Nanobody edits against an integrase family protein

Target, an integrase family protein from Pseudomonadota: MLTDTAIKALKAQKKLYKVSDRDGMYVVVQPSGAIVFRYDYRLNGRRETLTLGRYGPDGLSLARAREKLIDAKRAISEGRSPAQEKQHDKRRLKEAKRFGEFGEKWFQESRMADSTRAMRRSIYERDILPTFRNRLLTEITPDDLRMMCGKVKDRGAPATAVHVRDIVKLIFAFAILYGEKVANPADEVGPASIATFVPKDRSLSPAEMAPRSP

Starting nanobody (VHH): QVQLVESGGGLVQAGGSLRLSCAASGSIFSNSLMGWYRQAPGKERELVAAIVSDGLTLYADSVKGRFTISRDNAKNTVYLQMNSLKPEDTAVYYCNFIRNYRRRGTQYIDSYWGKGTPVTVSS

Predicted complex (target, then binder):
Amino acid sequence: MLTDTAIKALKAQKKLYKVSDRDGMYVVVQPSGAIVFRYDYRLNGRRETLTLGRYGPDGLSLARAREKLIDAKRAISEGRSPAQEKQHDKRRLKEAKRFGEFGEKWFQESRMADSTRAMRRSIYERDILPTFRNRLLTEITPDDLRMMCGKVKDRGAPATAVHVRDIVKLIFAFAILYGEKVANPADEVGPASIATFVPKDRSLSPAEMAPRSP
Amino acid sequence: QVQLVESGGGLVQAGGSLRLSCAASGSIFSNSLMGWYRQAPGKERELVAAIVSDGLTLYADSVKGRFTISRDNAKNTVYLQMNSLKPEDTAVYYCNFIRNYRRRGTQYIDSYWGKGTPVTVSS
């Protein structure tokens, strides 16, 4: 079992080497002199390695590394991969982006009929972007979406309000699938809660008009 | 705990079809997001298709018109129908399930991955 004093005394060598702590955690001393906390585990029949962080004043203390190990073991017991979750978090931090950036990428990369794309682009630019363009994904709440849909409904466009909700849902799903660790605010805003009845003059919903591949 | 079991992979000739299945064990929320990713040797894992809880779908441009994702909420199962397969579709295909839930007012997002099912498309 390591102490802070023992870790501070570790010297870099030509090859990296490992020193065990407890409960399966160890440190790796790299040739550069960097000291990194790691934990090896099995999940779903595969071996994985979690890097908990770098030892030092700009990184982790030994005590804090041990706390992170407890959280990692809890995730594993629940069937979750802490290594894969860390990879998704790291991508998110590097690519911390605003809603408008993901909206543009979604329109560029998603397949839809030209008429569906034009309809959705118009709603997006009119009803969604003025409020959401520069918001971080983590800052957009279900209540923000309800308020947006409510304004569209109150101007007499309840079918458009459902399209607003559906567009926001798809943009957030796109971001989540590409590694953003955020809640989708539309998950708590049902289409029926927006519309008062099925419109006889139907604006096509994404489910009804989007040509799906194939 | 949630466990994911993929099936339906294998060897197929170019132009052929396969249907992948992924069954999730354990509890599921109606607002779950399910999808398929793939990873070819030497490449990064990439999104193939996803389906949100109310049936809206997303597809990568590379699989447009050839792949169809669907879900059976009663069985907690997601399917990927792969038609007109090409050698470029050769990869290990991974099922992903994202559970979104609240506990004591806090939002949690948990991501679960299957072990993968290999698909080989011979030319």

The site was a mostly helical surface, with a hydrophobic patch (target Leu170, Ala173, Ile176 and Leu177) flanked by charged residues. Binder Leu33, Tyr37, Leu47 and Ala50 gathered around target Leu177. Binder Asp54 formed salt bridges with target Arg165 and Lys169, and binder Arg102 formed one with target Glu188. All structures and binding effects here came from computation, not measurement. Numbering is sequential along each chain and follows no antibody scheme.

1. S111L was predicted to reduce affinity relative to the starting design. Binder Ser111, in CDR3, had no steady contact with the target, and the leucine variant could not be placed reliably, so the contacts left the loss unexplained. The starting design remained the current lead.

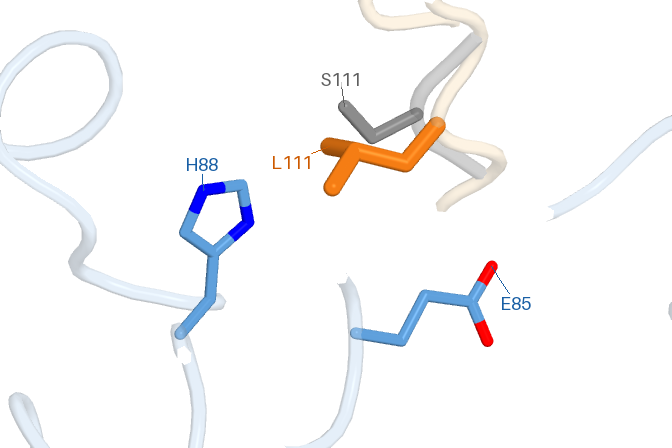
S111L laid onto the earlier pose, with the old side chain gray, the new one orange, and target Glu85 and His88 blue. These views use one predicted model apiece and draw its polar contacts as dashes; the text counts only contacts that most of the models share.

2. Next to the current lead, the S111D variant was predicted to bind about equally well. Where serine had no regular partner, aspartate formed a salt bridge with target Lys181, and the pose shifted. The cost of drawing both charges out of water may have offset their attraction. The edit was not kept.

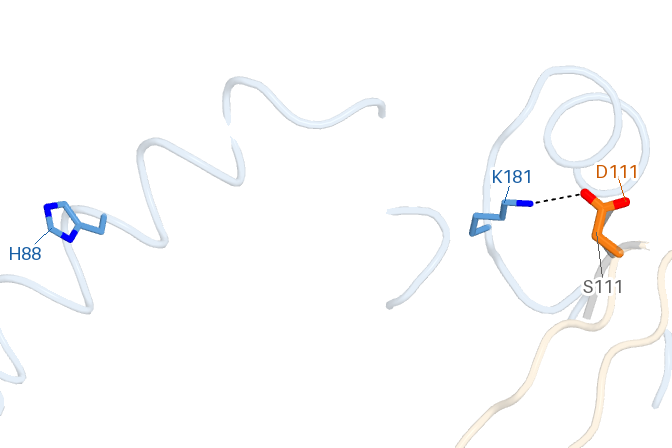
S111D with target His88 and Lys181.

3. The L58T form was modelled to grip the target about as tightly as the current lead. Binder Leu58, in CDR2, had rested against target Leu170 and Ala173. The smaller, more polar threonine gave no dependable pose, so it was unclear whether that packing survived. Leucine stayed.

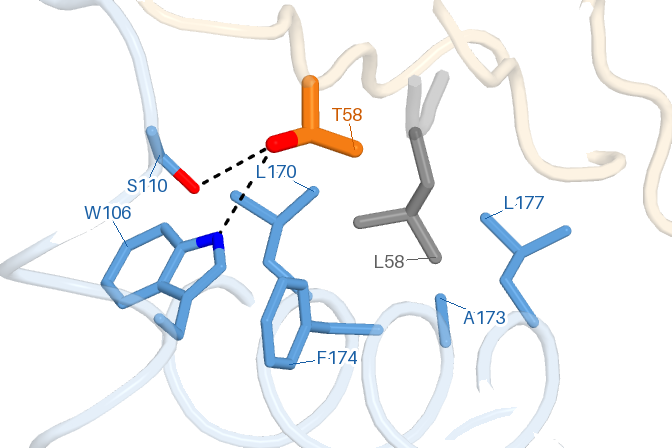
L58T with target Trp106, Leu170, Ala173 and Phe174.

4. Together, N31R and A50D lowered the predicted affinity. Binder Asn31, in CDR1, had only grazed target Asp187, while Ala50, in CDR2, had sat against target Leu177. The variant's placement was uncertain. A carboxylate beside that leucine would plausibly be costly, but neither edit was tested alone, and both were dropped.

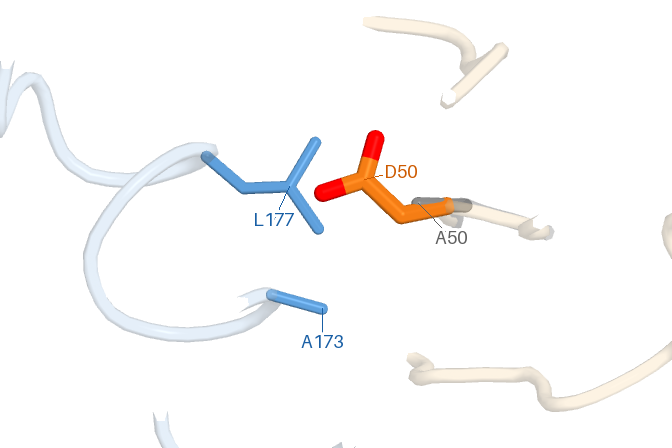
A50D laid onto the earlier pose, with target Ala173 and Leu177.

5. Compared with the current lead, L56Y was computed to bind worse. Binder Leu56, in CDR2, had packed against target Asp166 and Leu170, and no trustworthy pose emerged with tyrosine. The larger, rigid ring may have fitted this spot poorly. The edit was discarded.

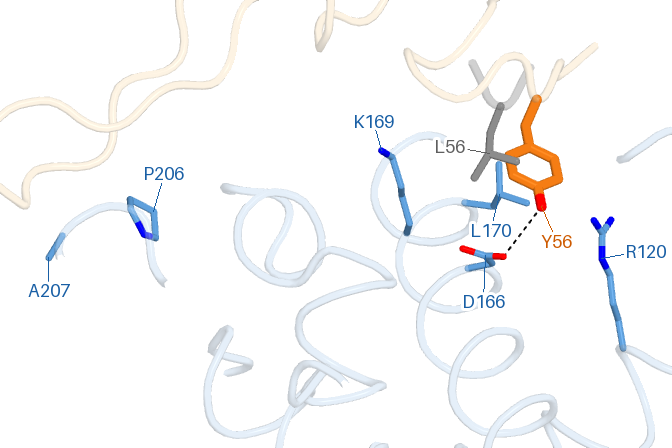
L56Y with target Asp166, Lys169 and Leu170.

6. The form carrying Y59E and Y108G was predicted to grip more tightly. In CDR2, binder Tyr59 had only brushed target Glu109, whereas Glu59 made a backbone-to-backbone hydrogen bond with target Arg111 in a shifted pose. Binder position 108, in CDR3, had no steady contact before or after. A backbone bond does not require glutamate, so either edit might have allowed the new fit. Both entered the current lead.

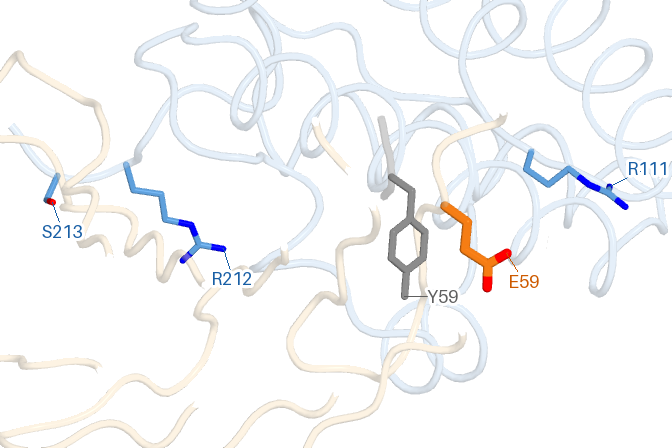
Y59E with target Arg111, Arg212 and Ser213.

7. L56R with R102A caused a large drop in predicted affinity. Binder Leu56 had lain against target Asp166, Lys169 and Leu170, and binder Arg102, in CDR3, had paired with target Glu188. The variant had no reliable pose. Adding positive charge near Lys169 and removing a salt bridge could each have hurt. Neither edit was retained.

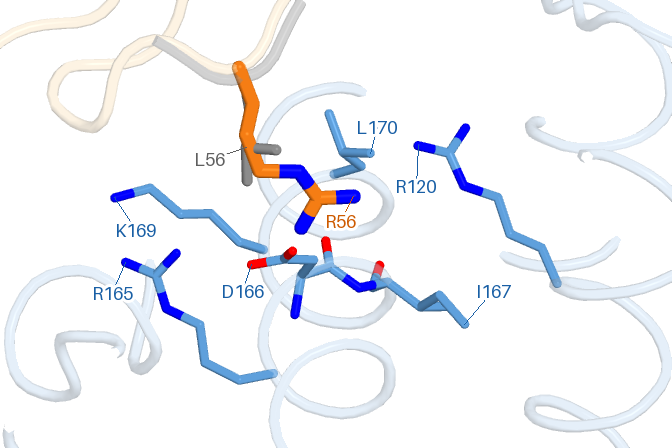
L56R laid onto the earlier pose, with target Arg165, Asp166, Lys169 and Leu170.

8. Beside the current lead, N31D was expected to bind about as well. Asparagine and aspartate at this CDR1 position both just skimmed target Asp187, perhaps too lightly for the added negative charge to matter. Asparagine stayed.

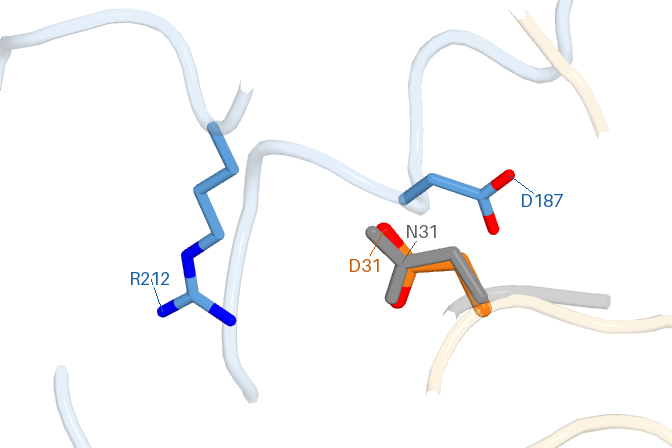
N31D with target Asp187 and Arg212.

9. The N100S form was modelled to hold the target more tightly. Binder Asn100, in CDR3, had made only glancing contact with target Ile176, Val182, Ala183, Asn184 and Asp187. Serine packed against Ala183 and hydrogen-bonded to Asp187 and the Asn184 backbone. Binder Arg102 also gained a hydrogen bond to the backbone of target Ile140, and binder Gln107 settled against target Val182. The shorter side chain probably let the loop sit closer. This became the current lead.

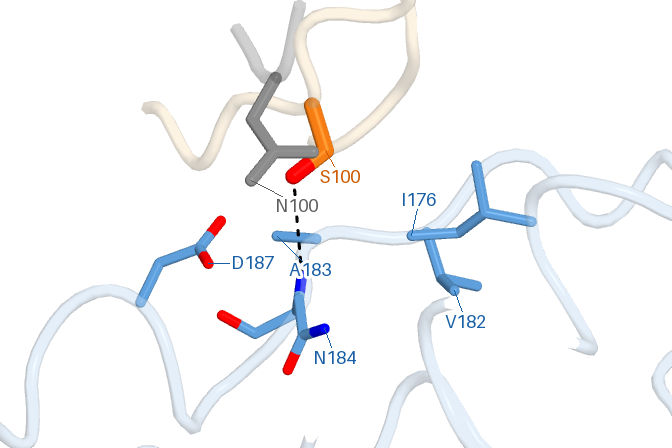
N100S with target Ala183, Asn184 and Asp187.

10. L58M with I109T enhanced the predicted affinity. Binder Met58 touched the same target residues as leucine had by this step: Trp106, Leu170, Ala173 and Phe174. In CDR3, Thr109 kept isoleucine's contact with target Lys181. Binder Ile98 gained packing against target Leu177, while binder Ser100 lost its Ala183 packing and Asn184 hydrogen bond. Flexible methionine may have fitted the hydrophobic patch better, or polar threonine may have suited the lysine's surroundings. The two were carried forward together.

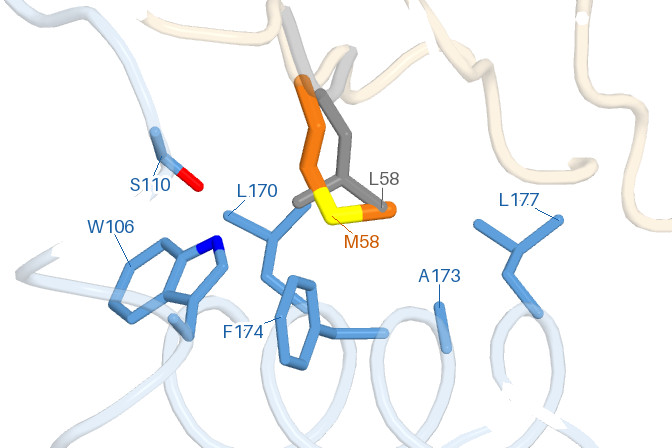
L58M with target Trp106, Leu170, Ala173 and Phe174.

11. Next to the current lead, V52T was predicted to bind better. Valine and threonine at this CDR2 position both leaned on target Lys169, and binder Leu56 picked up packing against the same lysine. Threonine keeps valine's branched shape but carries a hydroxyl, which may have suited the boundary between hydrophobic and charged surface, although no new hydrogen bond appeared. The edit joined the current lead.

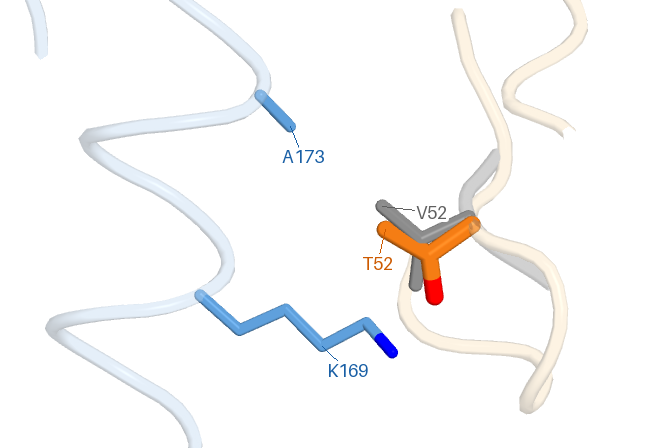
V52T with target Lys169 and Ala173.

12. The form with E59K and S111D was computed to grip less tightly. Binder Lys59 preserved the backbone bond to target Arg111, and binder Asp111, like the serine before it, found no steady partner, so the contacts did not explain the loss. Repulsion between Lys59 and the target arginine was possible, since S111D alone had been neutral, though in an earlier design. Both edits were dropped.

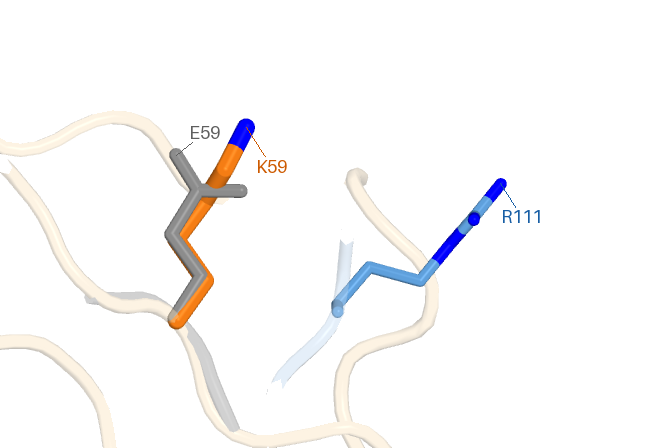
E59K with target Arg111, the old binder laid onto the new pose.

13. L56K sharply reduced the predicted affinity. Binder Lys56 still packed against target Asp166 and Leu170 and even formed a salt bridge with Asp166, but it lacked leucine's contact with target Lys169. Binder Tyr37 also lost its packing against target Leu177. Taken with steps 5 and 7, this suggested that leucine's size and neutrality mattered more here than an extra charge pair. Leucine was retained.

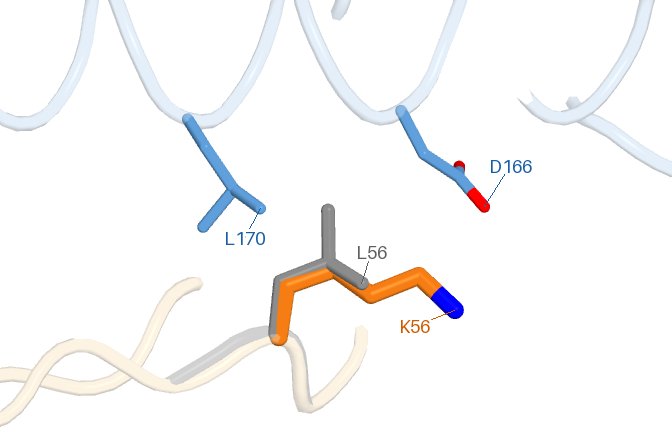
L56K with target Asp166 and Leu170, the old binder laid onto the new pose.

14. Relative to the current lead, the variant with T52D and Y101W was expected to bind worse. Binder Asp52 kept threonine's packing against target Lys169 and added a salt bridge, but binder Asp54 stopped packing against that lysine. In CDR3, Trp101 only grazed target Ala183, as tyrosine had. The neighbouring aspartates may have competed for one lysine, though the bulkier tryptophan could also have contributed. Neither edit was kept.

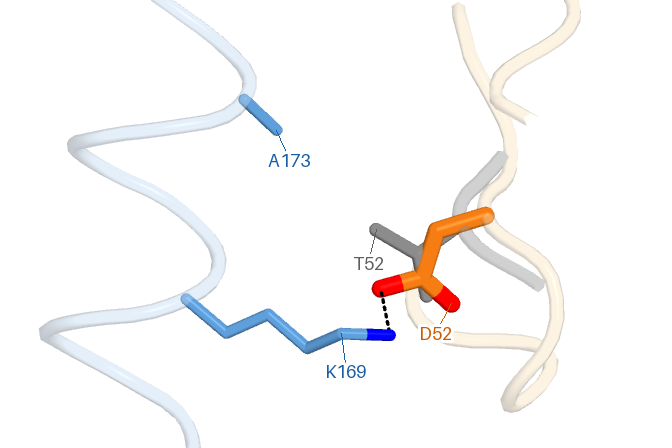
T52D with target Lys169 and Ala173.

15. The form with S100E and G108T was predicted to hold the target less tightly. Binder Ser100 had hydrogen-bonded to target Asp187, whereas Glu100 put a like charge beside it. Binder Gly108 had lightly touched target Lys181 and Val182, but Thr108 made no steady contact. Binder Arg102 lost packing against target Ala183, and binder Gln107 lost its hydrogen bond to the target Thr138 backbone and its packing against Val182. Repulsion, reduced loop flexibility or both may have unsettled CDR3. The current lead stood.

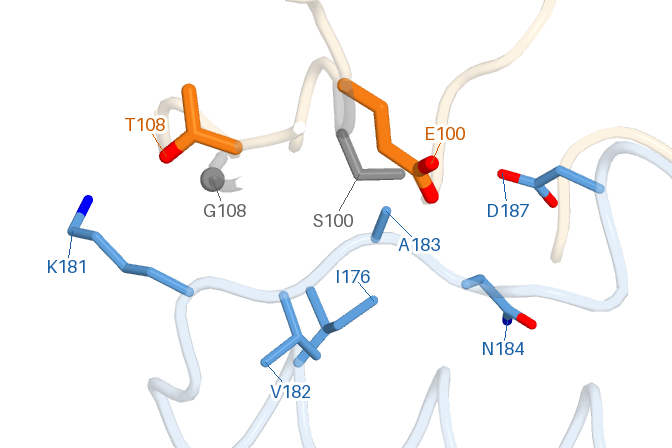
S100E and G108T with target Lys181, Val182, Ala183 and Asp187.

The best design overall carried V52T, L58M, Y59E, N100S, Y108G and I109T. It was predicted to bind far better than the start, and its interface was modelled with confidence.

Final nanobody: QVQLVESGGGLVQAGGSLRLSCAASGSIFSNSLMGWYRQAPGKERELVAAITSDGLTMEADSVKGRFTISRDNAKNTVYLQMNSLKPEDTAVYYCNFIRSYRRRGTQGTDSYWGKGTPVTVSS

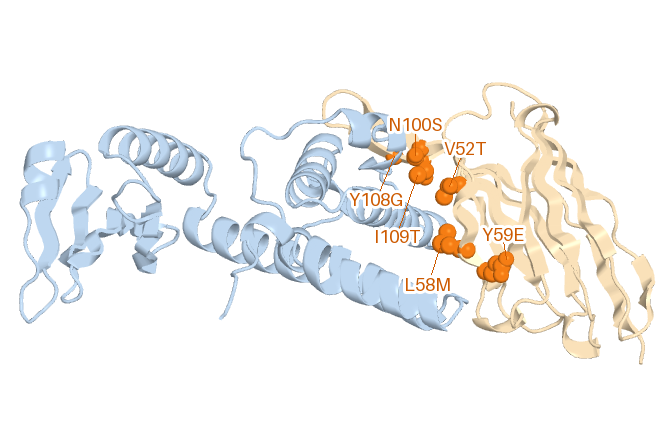
The whole final complex, with the target pale blue, the binder pale orange and the side chains that differ from the start as orange spheres.

The predictions favored a binder that covered the target's hydrophobic patch with largely nonpolar side chains. Binder Leu33, Tyr37, Leu47, Ala50 and Ile98 surrounded target Leu177, while binder Leu56 and Met58 covered target Leu170, with the methionine also reaching Trp106 and Phe174. Leucine was preferred to every replacement tried at position 56.

At the rim, the predictions favored small hydroxyl side chains, each supported by a single edit: binder Thr52 against target Lys169, and binder Ser100 bonded to target Asp187. The salt bridges from binder Asp54 and Arg102 persisted, and binder Glu59 and Asp61 made backbone bonds to target Arg111 and Glu109. Binder Gln107 and Thr109 lay along the target loop from Lys181 to Ala183. Binder Met58, Glu59, Gly108 and Thr109 arrived in paired edits, so their individual value remained open.

The predictions disfavored lysine or tyrosine at binder position 56 and leucine at 111. Less certainly, because those steps combined edits, they also argued against acidic residues at 50, 52 or 100, lysine at 59 and removal of Arg102. A new salt bridge was not in itself enough to improve predicted binding.